# Shaping a nanobody against Treponema Prp

The target is the ribosomal processing cysteine protease Prp from Treponema: MIQVLLELDEEEHLLSVEASGHANSGVKGHDIVCAAVTILLRTTVQALGSVQADVKAERRGSLSFRVLKYDETQSEKLRYAAEFLWLGITSLQNEYPQAVQCKKIQR

The starting binder is a nanobody: EVQLVESGGGLVQPGRSLTLSCAASGSDIYRRRFGWYRQAPGKQRELVAAILRDKIEYADSVKGRFTISRDNAKNSIYLQMNSLRPEDTALYYCARFRNGGDDDYYWGQGTQVTVSS

Co-folded model of the target and the binder:
Amino acid sequence: MIQVLLELDEEEHLLSVEASGHANSGVKGHDIVCAAVTILLRTTVQALGSVQADVKAERRGSLSFRVLKYDETQSEKLRYAAEFLWLGITSLQNEYPQAVQCKKIQR
Amino acid sequence: EVQLVESGGGLVQPGRSLTLSCAASGSDIYRRRFGWYRQAPGKQRELVAAILRDKIEYADSVKGRFTISRDNAKNSIYLQMNSLRPEDTALYYCARFRNGGDDDYYWGQGTQVTVSS
């Protein structure tokens, strides 16, 4: 099962994303969800562009993204990124509940 | 170019009230965490009250006496200070987090509150 953890601050900015569990479990839709989660996360990281962050992409599909620093012009991007990822991954979870789980925590 | 300008300080007798104002320019005041901080001579700056959306926090020493509020139309944050005591004497600052999870802030210049006979 793919595990995705979103961390947000009190102001609902994206602070971090952790995705793991891409090893094939034989569960229906696992390969489809792996591809979808990978492109969602990769695209989001690229769209955040100039936001200063630590990014680790270990093994196929595993990803850790942590925001270090952002300026006033990037605040809305980070809020949108959090909401966009939540909607996209929970949509996958609704369709493939045994393949992916998304959890959101506030720091 | 976030700018915070405090006003409303002054000299008052114990038991009286004051209202502090913070005019915030260049910032949303609803979805950003704003706070009132104070610094007495020889002491560290301390949080007095904070507001973010509908969540409000107070320092224990001011609960029941101080009220933080905001007016979105005026883009302003207020601190109503009732039952003032000599130990409330301090320079009061309006502040906003610069970035969520970062300890950096935008600070105003401060407004002096002096409570004495």

The site on the target includes an acidic loop carrying Glu10, Glu11 and Glu12, a strand leading to Tyr70, and a helical stretch bearing Glu72 and the positively charged Arg79. Residues are numbered sequentially along each chain, without an antibody numbering scheme. All structures and binding effects here are computed, not measured.

## CDR3 opposite the target's Tyr70 and Glu72

Problem: The binder's Asn99, in CDR3, rests against the target's Tyr70. What happens to binding with proline in place of Asn99?

Solution: Binding is predicted to deteriorate, so the starting design remains the baseline, the best so far. The mutant has no reliable placement. Proline lacks both a side-chain amide and a backbone NH, which may matter here.

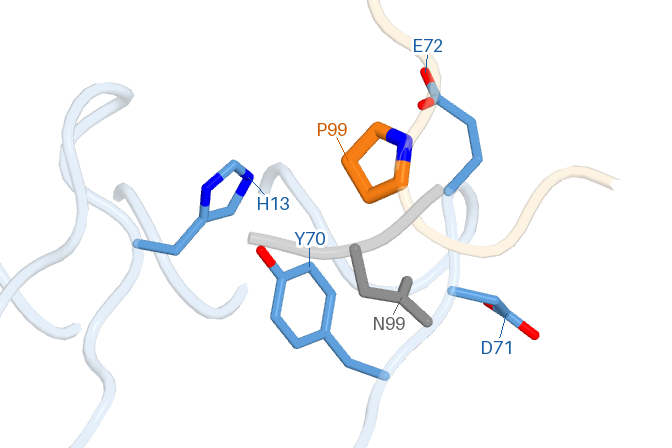
Proline (orange) in place of Asn99 (gray), with the target's His13, Tyr70, Asp71 and Glu72 in blue. Dashes in these pictures mark polar contacts in a single prediction; the text counts only contacts that most of the models share.

Problem: The binder's Tyr106 hydrogen-bonds to the target's Glu72. Would a mutant with tryptophan in place of Tyr106 lose grip?

Solution: Yes, its predicted grip loosens, and its position becomes uncertain. Losing the hydroxyl, a good donor to a carboxylate, is a plausible cause.

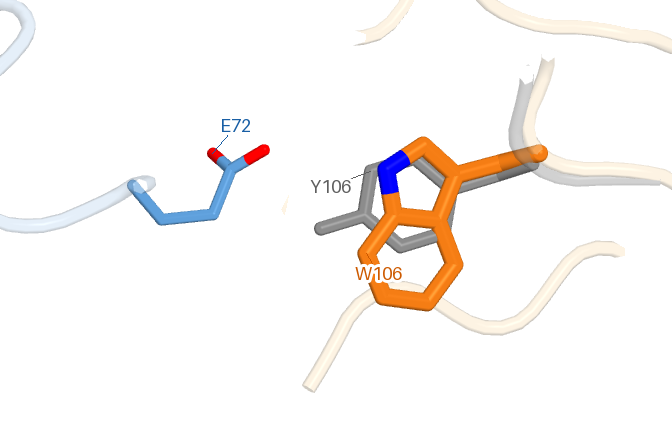
Tryptophan in place of Tyr106, laid onto the baseline pose beside the target's Glu72.

## CDR1 and the middle of CDR3

Problem: Arg31 in CDR1 forms a salt bridge with the target's Glu76. It also lies against the target's like-charged Arg79, to which its backbone hydrogen-bonds. In which direction does threonine in place of Arg31 push binding?

Solution: Nowhere much; predicted binding stays put, as does the baseline. The binder shifts, its Thr31 only grazing the target's Glu11 while its Lys55 pairs with the target's Glu12. Relief from repulsion may offset the lost contacts.

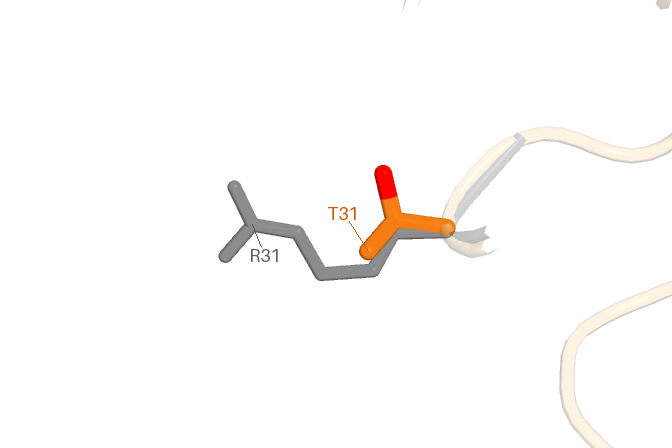
Threonine in place of Arg31, with the old binder laid onto the new pose and no target residue near enough to draw.

Problem: Gly101 in CDR3 makes no steady contact with the target. Could glutamine in place of Gly101 give a tighter hold?

Solution: Yes, a tighter hold is predicted, and this mutant becomes the baseline. Gln101 touches the target's Leu15 and hydrogen-bonds to its Arg66, its Arg107 and the backbone of its Val67 and Leu68. The binder's Asp102 also gains a salt bridge to the target's Lys69. Glutamine probably helps anchor the loop along the strand.

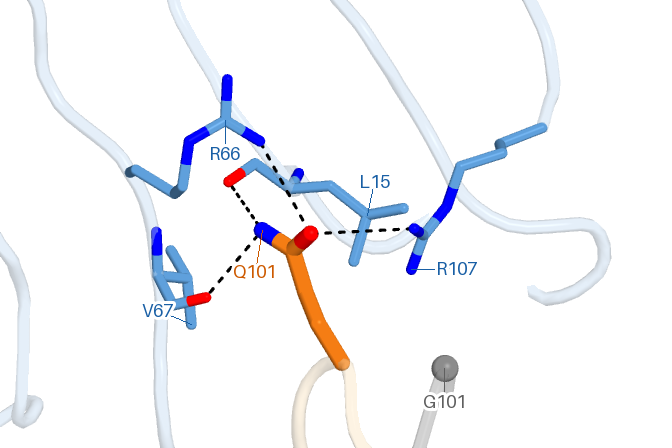
Glutamine in place of Gly101, with the target's Leu15, Arg66, Val67 and Arg107.

Problem: Ser27 in CDR1 has no lasting partner on the target. With alanine in place of Ser27, is binding tightened or loosened?

Solution: Greatly loosened, by the look of the prediction, and no dependable complex emerges. Contacts do not explain this; the hydroxyl might support the shape of CDR1.

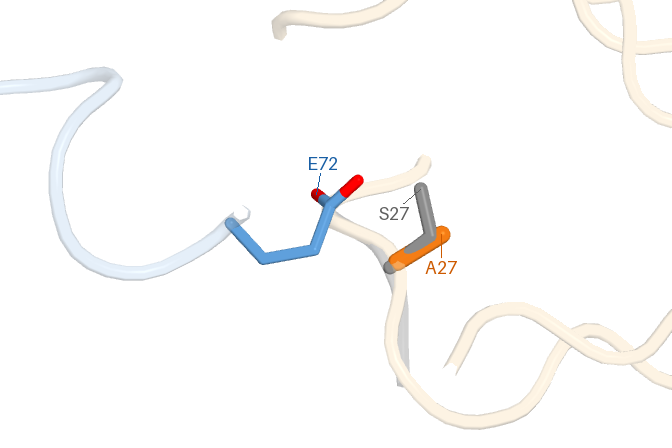
Alanine in place of Ser27, laid onto the baseline pose with the target's Glu72.

## The loops facing the target's helix

Problem: In the current baseline, the binder's Asn99 lies against the target's Tyr70 and hydrogen-bonds to that residue's backbone and to the target's Glu72. What happens with valine in place of Asn99?

Solution: Binding is expected to deteriorate. The binder shifts, and Val99 meets the target's His13, Tyr70, Glu72 and Ser75, but the binder's Arg33 loses its salt bridge to the target's Glu10. Extra packing apparently cannot replace the amide's hydrogen bonds.

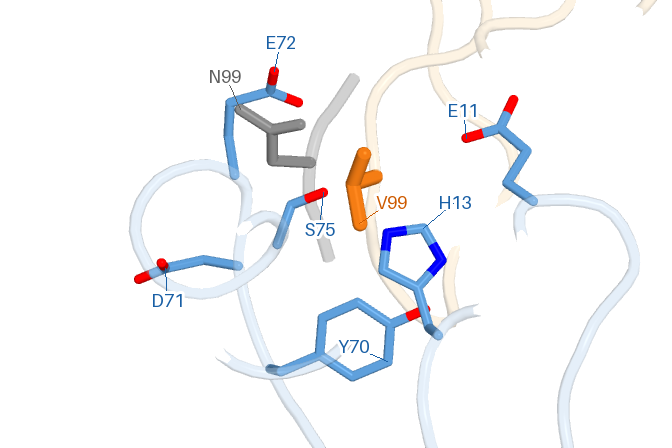
Valine in place of Asn99, with the old binder laid onto the new pose near the target's His13, Tyr70, Glu72 and Ser75.

Problem: Arg32 in CDR1 forms salt bridges with the target's Glu11 and Glu72 and hydrogen-bonds to its Tyr70, though close to its Arg79. Would a mutant with tyrosine in place of Arg32 lose grip?

Solution: Yes, its computed grip loosens sharply, leaving no trustworthy pose. A neutral ring presumably cannot tie the two acids together as arginine does.

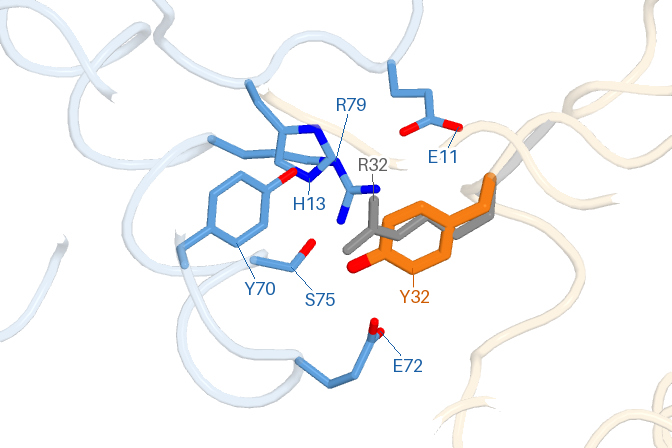
Tyrosine in place of Arg32, laid onto the baseline pose near the target's Glu11, Tyr70, Glu72 and Arg79.

Problem: The binder's Ser27 still has no steady target contact. In which direction does arginine in place of Ser27 push binding?

Solution: Steeply downward in the prediction, with the placement unresolved. Since small and large replacements both fare badly, serine itself may suit the loop's fold.

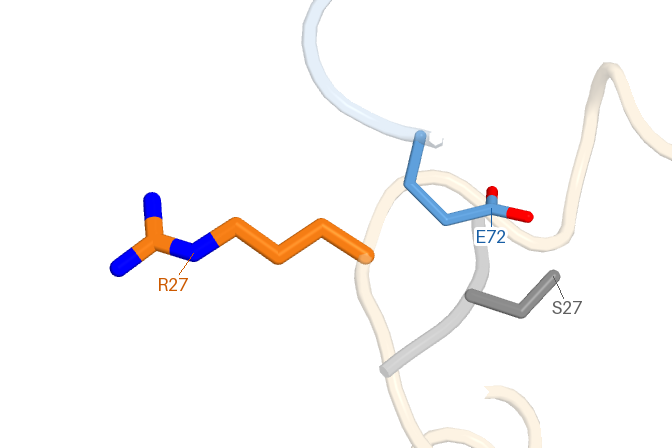
Arginine in place of Ser27, laid onto the baseline pose with the target's Glu72.

Problem: The binder's Arg31 still pairs with the target's Glu76 while pressing against the target's Arg79. Could tyrosine in place of Arg31 give a tighter hold?

Solution: Yes, the modelled hold is tighter, and Tyr31 joins Gln101 in the baseline. Tyrosine lies against the target's Arg79, probably helping because it removes repulsion while keeping the packing that threonine gives up. The gain comes despite lost bonds to the target's Glu76, Leu68 and Lys69.

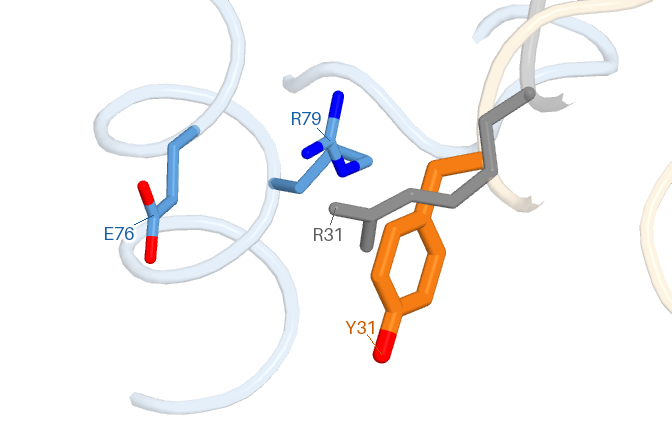
Tyrosine in place of Arg31, with the target's Glu76 and Arg79.

Problem: With Tyr31 present, the binder's Asn99 still touches the target's Tyr70 and bonds to its backbone. Does valine in place of Asn99 now tighten or loosen binding?

Solution: Predicted binding is much looser, and no convincing pose appears. Valine's side chain cannot supply that hydrogen bond, a likely cost.

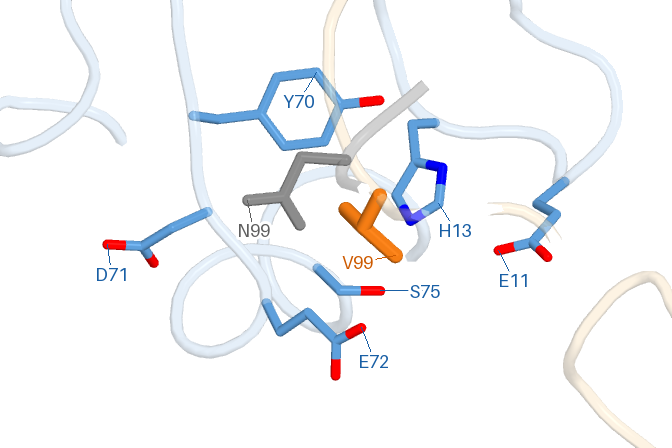
Valine in place of Asn99, with the target's His13, Tyr70, Glu72 and Ser75.

Problem: The binder's Arg32 now touches the target's His13 while bridging its Glu11 and Glu72. What happens on this baseline with tyrosine in place of Arg32?

Solution: Binding is again predicted to deteriorate severely, with no clear docking position. The repeat suggests that positive charge between these glutamates matters whether binder position 31 is charged or neutral.

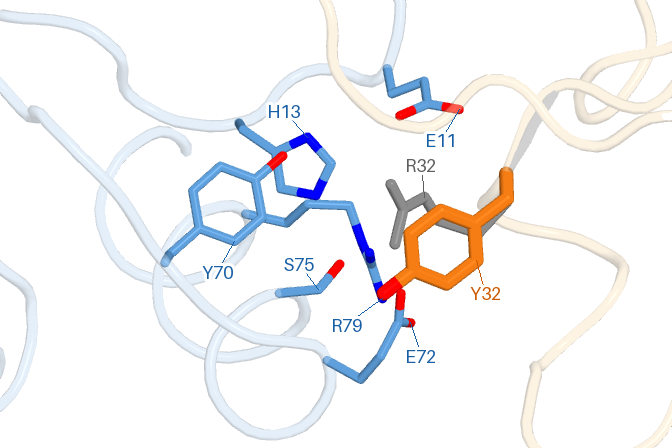
Tyrosine in place of Arg32, laid onto the baseline pose near the target's Glu11, His13 and Glu72.

Problem: The binder's Asn99 holds the target's Tyr70 through packing and a hydrogen bond. Would a mutant with tyrosine in place of Asn99 lose grip?

Solution: Yes, its expected grip loosens greatly, and it cannot be placed with confidence. Tyrosine can donate a hydrogen bond, but its bulky ring probably holds the donor too far out.

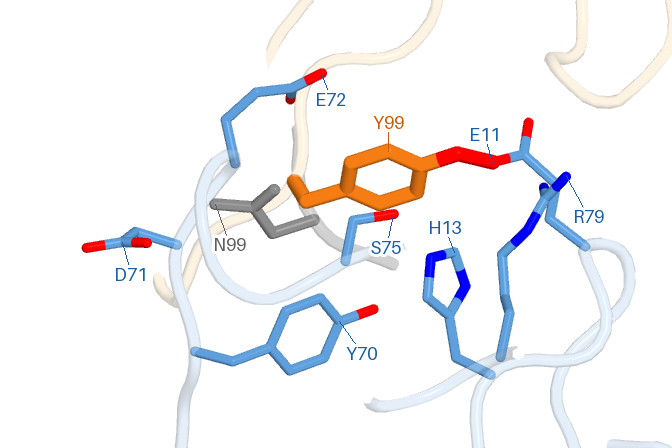
Tyrosine in place of Asn99, with the target's His13, Tyr70, Glu72, Ser75 and Arg79.

Problem: The binder's Tyr31 rests on the target's Arg79. In which direction does histidine in place of Tyr31 push binding?

Solution: Upward, as computed, so His31 enters the baseline. It keeps the contact with the target's Arg79, while the binder's Arg33 stops packing against the target's Glu11. A smaller, mostly neutral ring may fit better, though the contacts do not explain the gain.

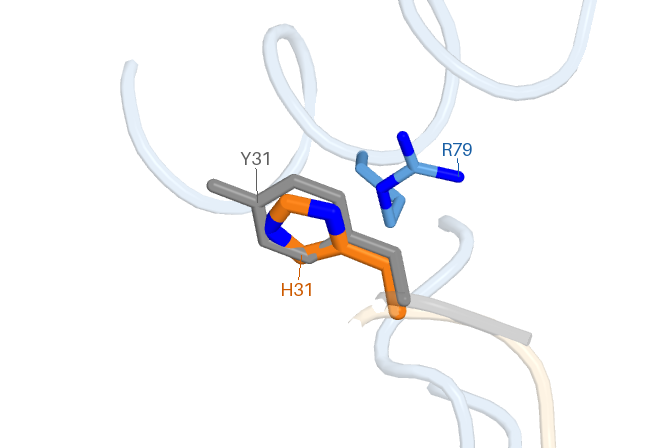
Histidine in place of Tyr31, with the target's Arg79.

## CDR3 along the target's strand

Problem: With His31 present, the binder's Asn99 sits against the target's Tyr70. Could valine in place of Asn99 give a tighter hold here?

Solution: No, a looser hold is predicted. Val99 merely brushes the target's Glu72, and although other binder residues gain hydrogen bonds, Arg33 again loses its salt bridge to the target's Glu10. A branched, nonpolar side chain seems to seat this loop less well.

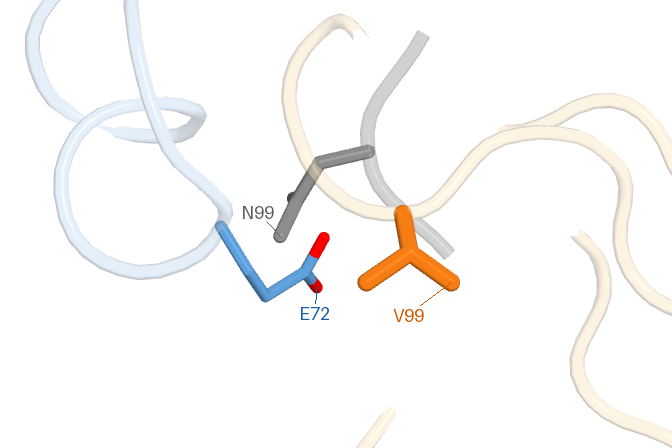
Valine in place of Asn99, with the old binder laid onto the new pose near the target's Glu72.

Problem: The binder's Gln101 now touches the target's Leu15 and hydrogen-bonds to the backbone of its Val67. With proline in place of Gln101, is binding tightened or loosened?

Solution: Tightened, according to the prediction, and Pro101 enters the baseline. It nestles against the target's Leu68. The binder's Asn99 gains a backbone-to-backbone hydrogen bond with the target's Tyr70 as neighbouring Gly100 loses its bond there, and the binder's Arg33 and Phe97 settle against the target's Glu11. Glutamine and proline both offer more contact and less flexibility than glycine; proline may better fix the loop in a suitable shape.

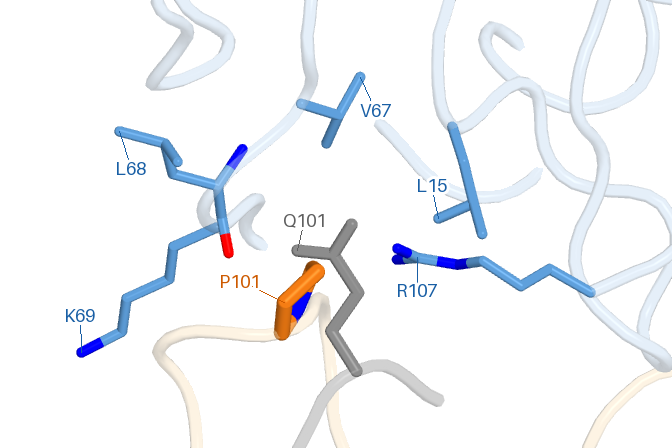
Proline in place of Gln101, with the target's Leu15, Val67, Leu68, Lys69 and Arg107.

Problem: Asp103 in CDR3 lies against the target's Lys69 and forms a salt bridge with it. What happens with tryptophan in place of Asp103?

Solution: Binding is expected to deteriorate badly, and no reliable pose is found. The substitution removes a complementary charge and adds bulk, and either could be responsible.

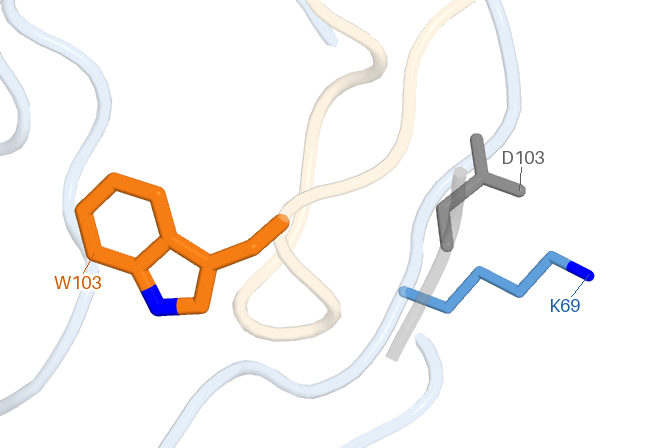
Tryptophan in place of Asp103, laid onto the baseline pose beside the target's Lys69.

## The whole interface

The best design carries histidine in place of Arg31 and proline in place of Gly101. It has a confidently modelled interface and is predicted to bind far better than the start.

Its sequence is: EVQLVESGGGLVQPGRSLTLSCAASGSDIYHRRFGWYRQAPGKQRELVAAILRDKIEYADSVKGRFTISRDNAKNSIYLQMNSLRPEDTALYYCARFRNGPDDDYYWGQGTQVTVSS

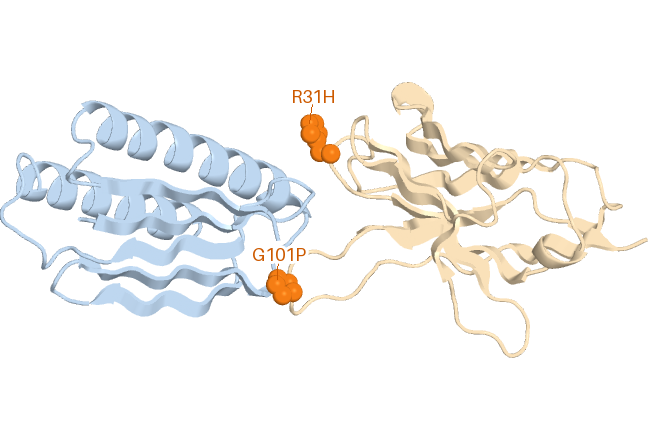
The final complex, with the target pale blue, the binder pale orange and the binder's His31 and Pro101 as orange spheres.

The predictions favor positive charge facing the target's acids: the binder's Arg32 spans Glu11 and Glu72, while its Arg33, Arg53 and Arg96 pair with the target's Glu10, Glu12 and Glu72, respectively. Against the target's Arg79, they favor a largely neutral ring at binder position 31, with histidine the best tried.

In CDR3, they favor asparagine's small amide at 99 beside the target's Tyr70, proline at 101 against its Leu68, and aspartate at 103 opposite its Lys69. They argue against trading the binder's Arg32 or Asp103 for an aromatic residue, putting proline, valine or tyrosine at 99, or enlarging its Tyr106 to tryptophan. They also favor keeping the binder's Ser27, even though it makes no steady contact with the target.